The target is a phage associated protein from Neisseriaceae.

Target sequence: MIKQFEIHGGVKKQLQAYLDAQNTDLKTAMDSEPLNREVAAIVHDGLPAMVKKIYSLEKMQKFFWEKKDLMVEFVAARLAAAEKKPKGSKNTNQKKR

Starting minibinder: DRREREILEELARDLREDLREAFREEIKDDDEDDERRRRYIRAAQRIILAVIVFVLLEVADDD

Structure prediction before any mutation:
Amino acid sequence: MIKQFEIHGGVKKQLQAYLDAQNTDLKTAMDSEPLNREVAAIVHDGLPAMVKKIYSLEKMQKFFWEKKDLMVEFVAARLAAAEKKPKGSKNTNQKKR
Amino acid sequence: DRREREILEELARDLREDLREAFREEIKDDDEDDERRRRYIRAAQRIILAVIVFVLLEVADDD
């Protein structure tokens, strides 16, 4: 069984590298169908094999494209809240650092 | 916030329906243990959603 921590870190690194190579940010990439498809593929590839067995890449890509506005909205809302919060309580980025 | 929760709940519902549909297509006639199937779907839903949310937030915030 693949460890969940390794999945998150590896997927993050691959996605960051992809966006850097495309010279774009996540919001812009999610709004572009070819880039959105690749973002979904990167995330899907990092899922445990047991999950990928029933949740196909095509379903993941369709989900990412159909829900792109919701995903972008969620991310934007969380980042906006994090910027306004006092320094004593930053939960959104703690795992990264 | 309330809007963030509403979005997560909608994403979770859509993922669960996708997983239910996909799981039924794979195992149509061999459904002897509904509880095992429901646990598997719920676990998959949580893993997929957690990875999506965590990774997208970390990537967007790292810029």

All structures and binding outcomes described here were predicted by computation, and none was measured in an experiment.

The first mutant combined D14E, E26K and V55T, and it ranked higher than the starting design. On the binder's first helix, Glu14 still lay against the target's Phe63 and Lys67 but lacked the aspartate's salt bridge, while Lys26 only grazed the target's Lys53 and Ile54, as the glutamate had. On the second helix, Thr55, a polar residue shaped like valine, kept the contact with the target's Val11. These contacts did not explain the gain, but all three swaps were carried forward.

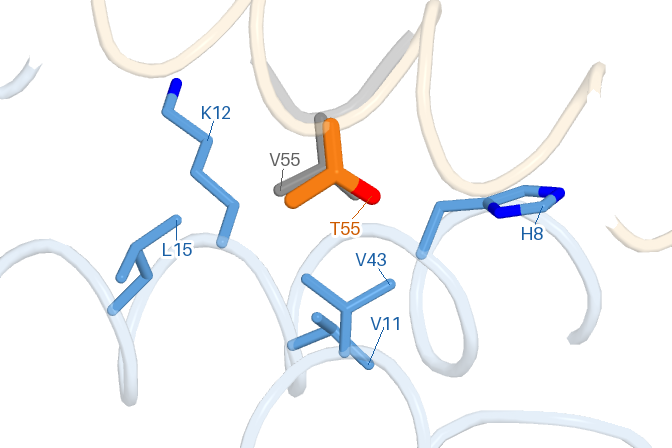
V55T is shown with the old side chain gray, the new one orange, and the target's His8, Val11, Lys12, Leu15 and Val43 blue. Only one of the repeated predictions is pictured each time, with dashes for its possible hydrogen bonds; some don't hold up in repeat predictions, and the text doesn't count them.

With L8S and D62N, the modelled interface deteriorated relative to the best design so far. Ser8 still met the target's Phe74, but offered the ring much less nonpolar surface than leucine had. Near the binder's C-terminus, Asn62 lost the aspartate's hydrogen bond to the target's Gln16. Either change could have been responsible, and neither was kept.

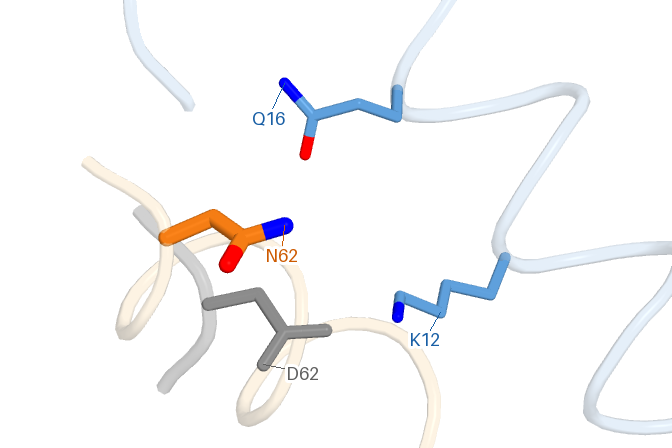
D62N is shown beside the target's Lys12 and Gln16.

The pair L11F and A60M was predicted to be strongly deleterious. The binder's Leu11 had rested against the target's Phe63, Lys67 and Leu70, and phenylalanine exchanged the Lys67 contact for one with Met71. Late in the second helix, Met60 reached the target's Leu26, Val75 and Leu79, which alanine had scarcely met. Added bulk may have disturbed the fit at either site, and the pair was dropped.

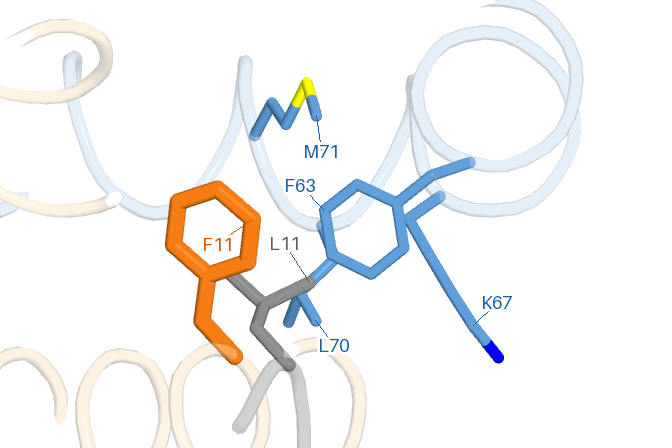
L11F is shown among the target's Phe63, Lys67, Leu70 and Met71.

A mutant carrying E4Q and F54I ranked about level with the best design so far and was not adopted. Gln4 stayed against the target's Phe74, Ala77 and Arg78, with a hydrogen bond to the arginine replacing a salt bridge. Ile54 met the target's His8 as phenylalanine had. The preserved contacts suggested that neither the charge nor the aromatic ring was essential.

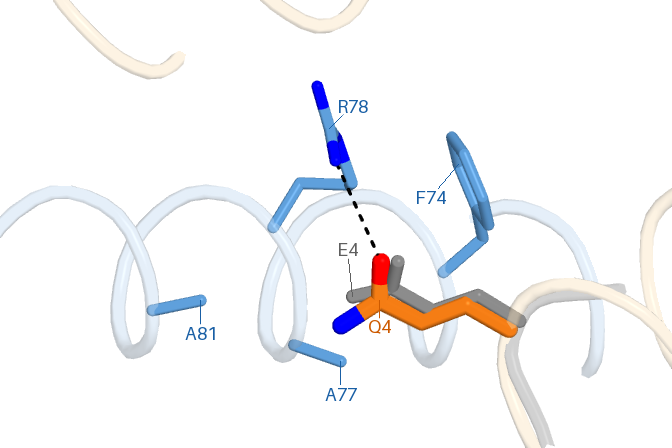
E4Q is shown with the target's Phe74, Ala77, Arg78 and Ala81.

Together, R3L and E14K were predicted to be neutral. Leu3 gave up the arginine's salt bridge to the target's Glu73. Lys14 remained against the target's Phe63 and Lys67 despite the reversed charge, which suggested that the aliphatic stem at this position mattered more than its tip. The best design so far stayed unchanged.

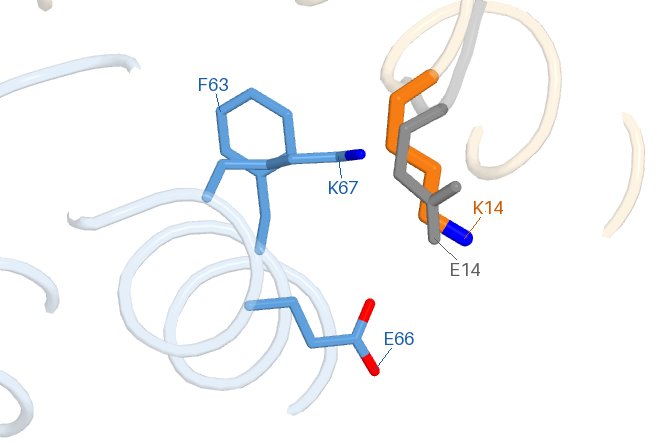
E14K is shown near the target's Phe63, Glu66 and Lys67.

The swaps E10D and I52F made the modelled interface deteriorate sharply. The shorter Asp10 lost both the salt bridge to the target's Lys67 and the contact with its Leu70. The binder's Ile52 had occupied a hydrophobic patch formed by the target's Met60, Phe63, Phe64 and Met71, of which phenylalanine retained only Phe64 and Met71. Lost reach and a mismatched shape were both plausible causes, and the mutant was discarded.

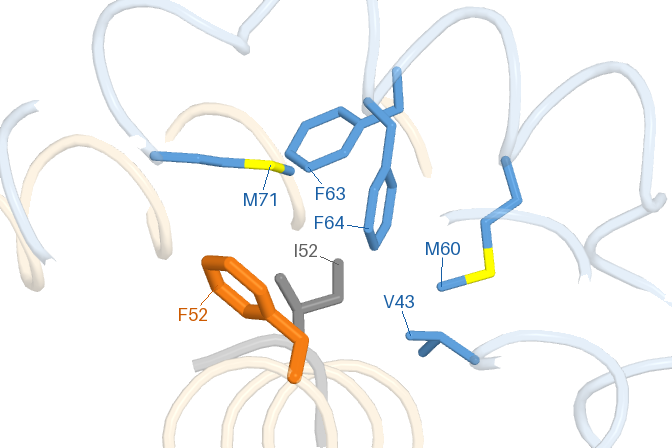
I52F is shown among the target's Val43, Met60, Phe63, Phe64 and Met71.

With R3N and A44K, the design was expected to be a much weaker binder and was set aside. Asn3 lost the salt bridge to the target's Glu73, although that loss had been tolerated in the leucine mutant. Suspicion therefore leaned toward Lys44, which put a long, charged side chain against the target's nonpolar Val51, where alanine had made only faint contact. The binder's Tyr40 also lost its hydrogen bond to the backbone of the target's Met50.

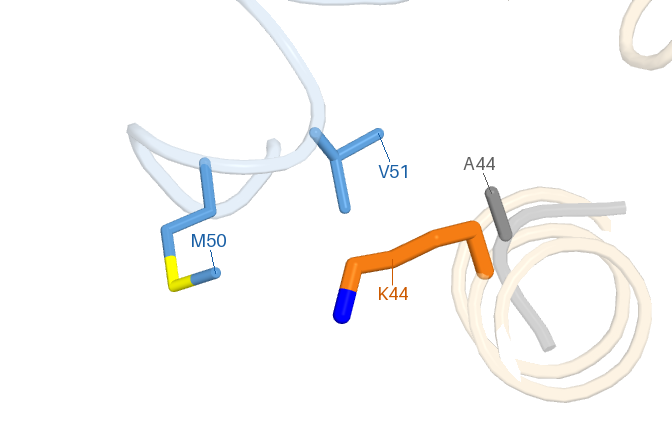
A44K is shown beside the target's Met50 and Val51.

Combining I47Y and I52L gave a mutant that ranked far lower. Tyr47 kept the target's Pro48 but traded its Val51 for Leu47. Leu52, like phenylalanine before it, lost the target's Met60 and Phe63. Because leucine and isoleucine are isomers, this hinted that the patch favored a particular branching, although the tyrosine could also have caused the decline. Both isoleucines were retained.

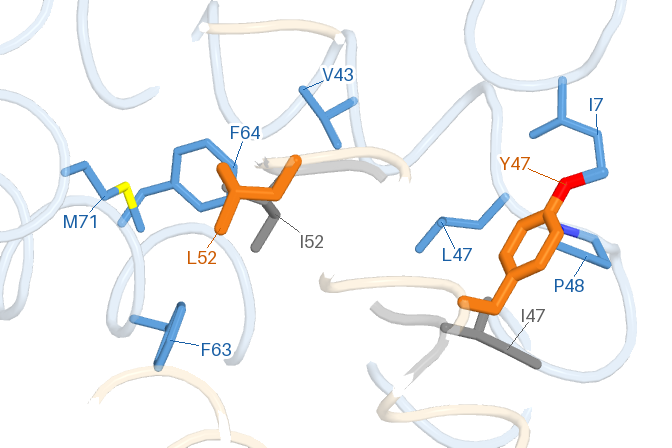
I47Y and I52L are shown with target residues including Leu47, Pro48, Phe63, Phe64 and Met71.

The combination of L19A, E21K and E58S was predicted to be highly deleterious and was rejected. The binder could no longer be placed reliably, so its new contacts were unknown. Previously its Leu19 had leaned on the target's Tyr55, while its Glu21 and Glu58 had formed salt bridges with the target's Lys59 and Lys12, respectively. Trimming a hydrophobic contact while removing both acids, one of them for a like charge, probably withdrew too much support at once.

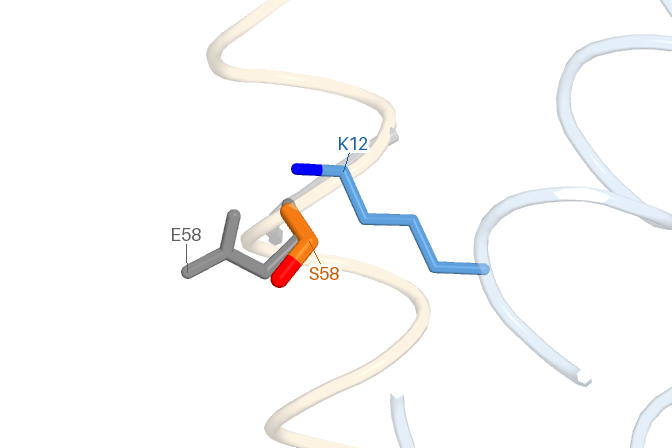
E58S is shown with the target's Lys12.

The mutant with E14A and V53Y ranked lower and was not pursued. Ala14 still touched the target's Phe63 but no longer reached its Lys67. Tyr53 met the target's Phe74, as valine had, while the neighboring binder residue Ile52 lost the target's Phe63 and Met71. The shorter stem at position 14 or the bulky ring at 53 may have loosened the central packing.

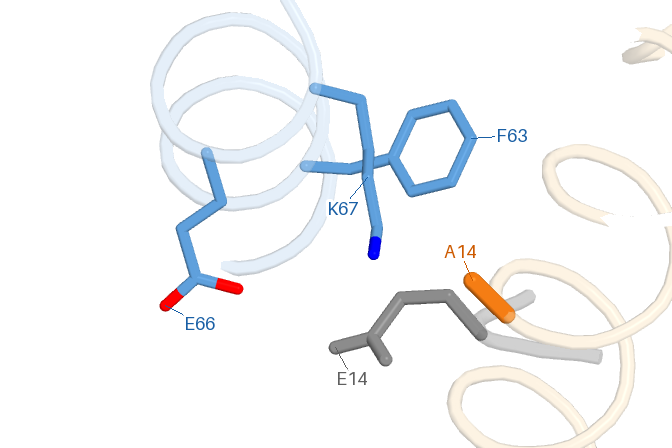
E14A is shown near the target's Phe63, Glu66 and Lys67.

With D1S and V51K, the modelled interface improved. The binder's first residue made no lasting target contact in either form, so position 51 was the likelier source. Valine there had touched only the target's Leu47, whereas lysine also reached its Val11 and Gly46. No salt bridge appeared for Lys51, which suggested that its long hydrocarbon stem was the useful part. Both swaps entered the best design so far, even though the binder's Glu58 lost its salt bridge to the target's Lys12.

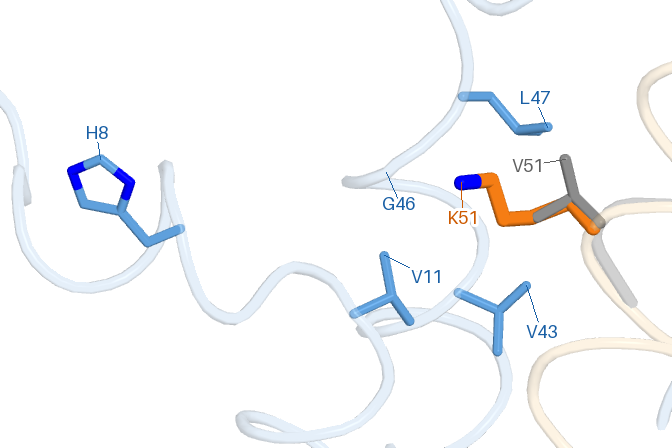
V51K is shown among the target's His8, Val11, Val43, Gly46 and Leu47.

A design bearing K26V, T55V and D63N was expected to be a weaker binder. Val26 lost the contact that lysine had by then formed with the target's Ile54. Val55 sat more firmly on the target's Val11 than threonine had, and Asn63 removed a negative charge near the target's Asp25. Those two changes looked harmless, which pointed toward the loss of Lys26, but no swap was tested alone and none was kept.

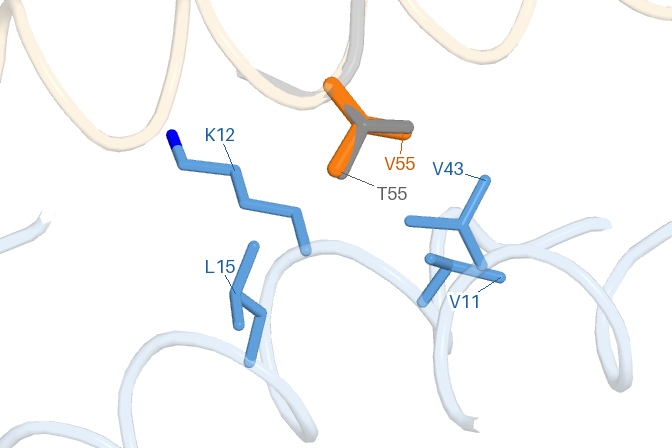
T55V is shown with the target's Val11, Lys12, Leu15 and Val43.

After K51I, V59W and D63H, the modelled interface deteriorated severely. Ile51 fell back to touching only the target's Leu47, like the original valine. Trp59 kept the target's Leu15 but shifted from its Lys12 and Gln16 to its Leu19 and Leu26. His63 gained a hydrogen bond to the target's Asp20. Lost reach at position 51 or excess bulk at 59 plausibly outweighed that bond, and the mutant was abandoned.

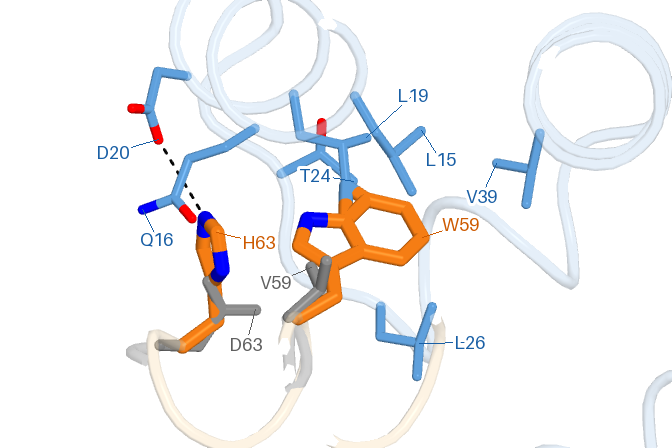
V59W and D63H are shown with target residues including Leu15, Gln16, Leu19, Asp20 and Leu26.

The swaps I7V and L56F were predicted to be deleterious and were not carried forward. Val7 preserved the contacts with the target's Leu70, Glu73 and Phe74. Phe56 extended beyond the target's Leu26 and Met71 to its Met30, Val39, Phe64 and Val75. Meanwhile, the binder's Glu4 lost a hydrogen bond to the backbone of the target's Arg78, and the binder's Glu10 lost its salt bridge. The larger ring may have gained its contacts at the first helix's expense.

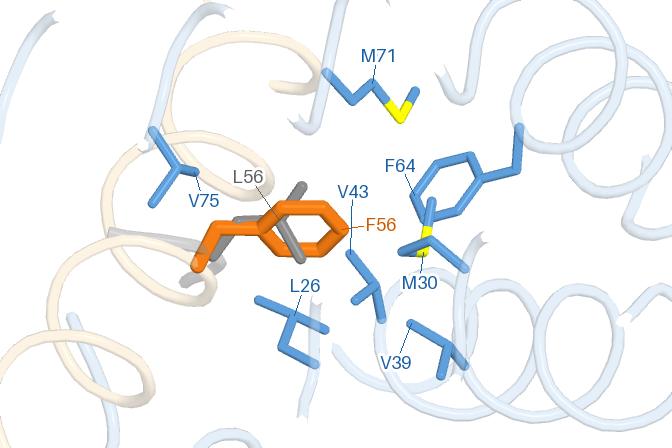
L56F is shown with target residues including Leu26, Met30, Val39, Phe64, Met71 and Val75.

Pairing L11S with E25V produced a mutant that ranked far lower, and it was discarded. No dependable binding arrangement emerged for it. The binder's Glu25 had only brushed the target's Lys59, whereas the binder's Leu11 had nestled among the target's Phe63, Lys67 and Leu70. Placing a small polar serine in that hydrophobic site was the more probable cause.

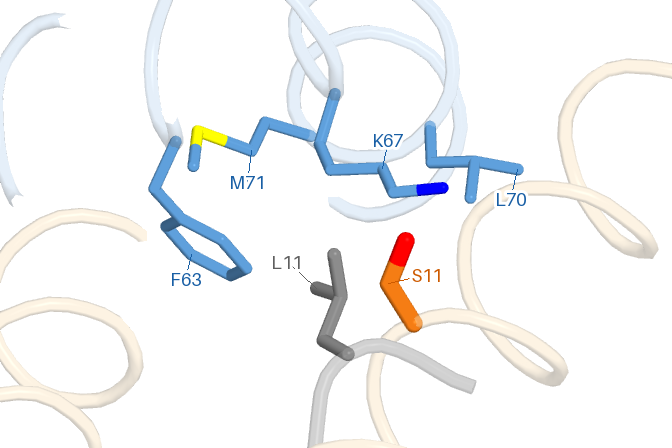
L11S, laid onto the earlier design's pose, is shown with the target's Phe63, Lys67, Leu70 and Met71.

The swaps R2H and A60M left the ranking about where it was and were not adopted. Neither residue at binder position 2 engaged the target consistently. Met60 again reached the target's Leu26, Val75 and Leu79, without an evident reward. Its tolerance here suggested that L11F had caused the earlier steep decline, although the surrounding design had since changed.

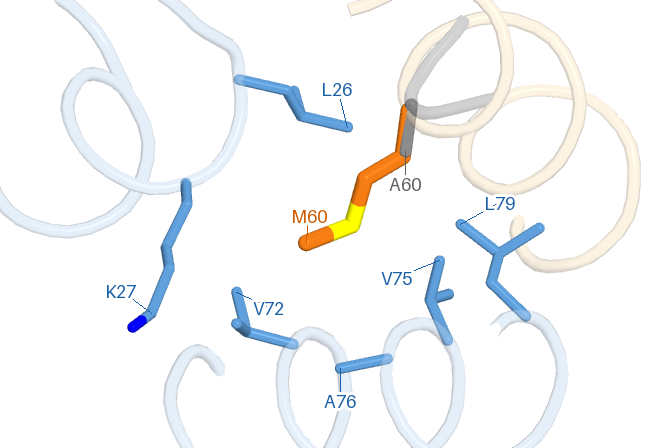
A60M is shown with target residues including Leu26, Val75 and Leu79.

Together, I27F and V53L were predicted to be beneficial, and both were kept. Binder position 27 had no stable target contact before or after. Leu53 lay against the target's Phe74 as valine had, while the binder's Leu57 left that ring and gained the target's Leu79. Leucine may have filled the space beside Phe74 better than the smaller valine or the bulkier tyrosine, although an effect of Phe27 within the binder could not be excluded.

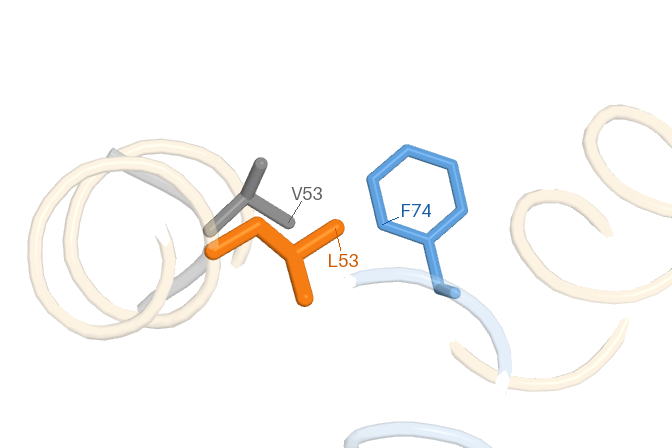
V53L is shown beside the target's Phe74.

When I7V and L56F were applied to this updated design, the mutant ranked lower. Phe56 again spread beyond leucine's contacts, now reaching the target's Leu15 as well. Val7 kept only the target's Leu70, losing its Glu73 and Phe74, and the binder's Leu8 also lost Phe74. On both backgrounds, broader contact at position 56 came with losses on the first helix, though the smaller valine could have been responsible. Neither swap was retained.

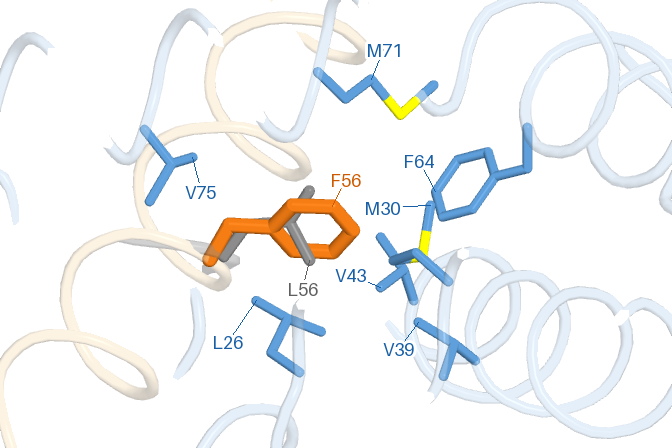
L56F is shown among the target's Leu26, Met30, Val39, Val43, Phe64, Met71 and Val75.

The best design overall carried D1S, D14E, E26K, I27F, V51K, V53L and V55T. It ranked far higher than the starting design, and its interface was predicted with confidence.

Final minibinder: SRREREILEELARELREDLREAFREKFKDDDEDDERRRRYIRAAQRIILAKILFTLLEVADDD

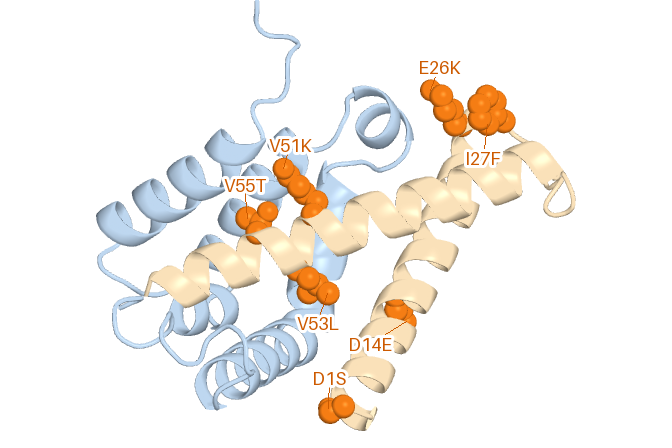
The final complex is shown with the target pale blue, the binder pale orange, and the side chains that differ from the start as orange spheres.

The predictions favored a closely fitted aliphatic core across both binder helices. On the first, Ile7, Leu8, Leu11 and Leu15 covered the target's Tyr55, Phe63, Leu70 and Phe74. On the second, Ile47 and Ile48 met the region around the target's Val51, Ile52 fitted the target's Met60, Phe63, Phe64 and Met71, and Leu56, Leu57 and Val59 continued the nonpolar face. Leucine at binder position 53 and long lysine side chains at 26 and 51 accompanied gains, although every swap was made alongside others.

Around that core, the favored design placed acids opposite the target's lysines: Glu10 and Glu14 at Lys67, Glu21 and Glu25 at Lys59, and Glu58 and Asp62 at Lys12. Charge appeared negotiable at binder positions 3, 4 and 14. The predictions argued against shortening binder residues 7, 8, 10, 11, 14 or 19, placing lysine at 44, or replacing Ile52 even with leucine. Every mutant that introduced an aromatic ring at position 11, 47, 52, 53, 56 or 59 ranked lower, so the modelled target favored well-fitted aliphatic side chains over larger ones, even where those touched more of its surface.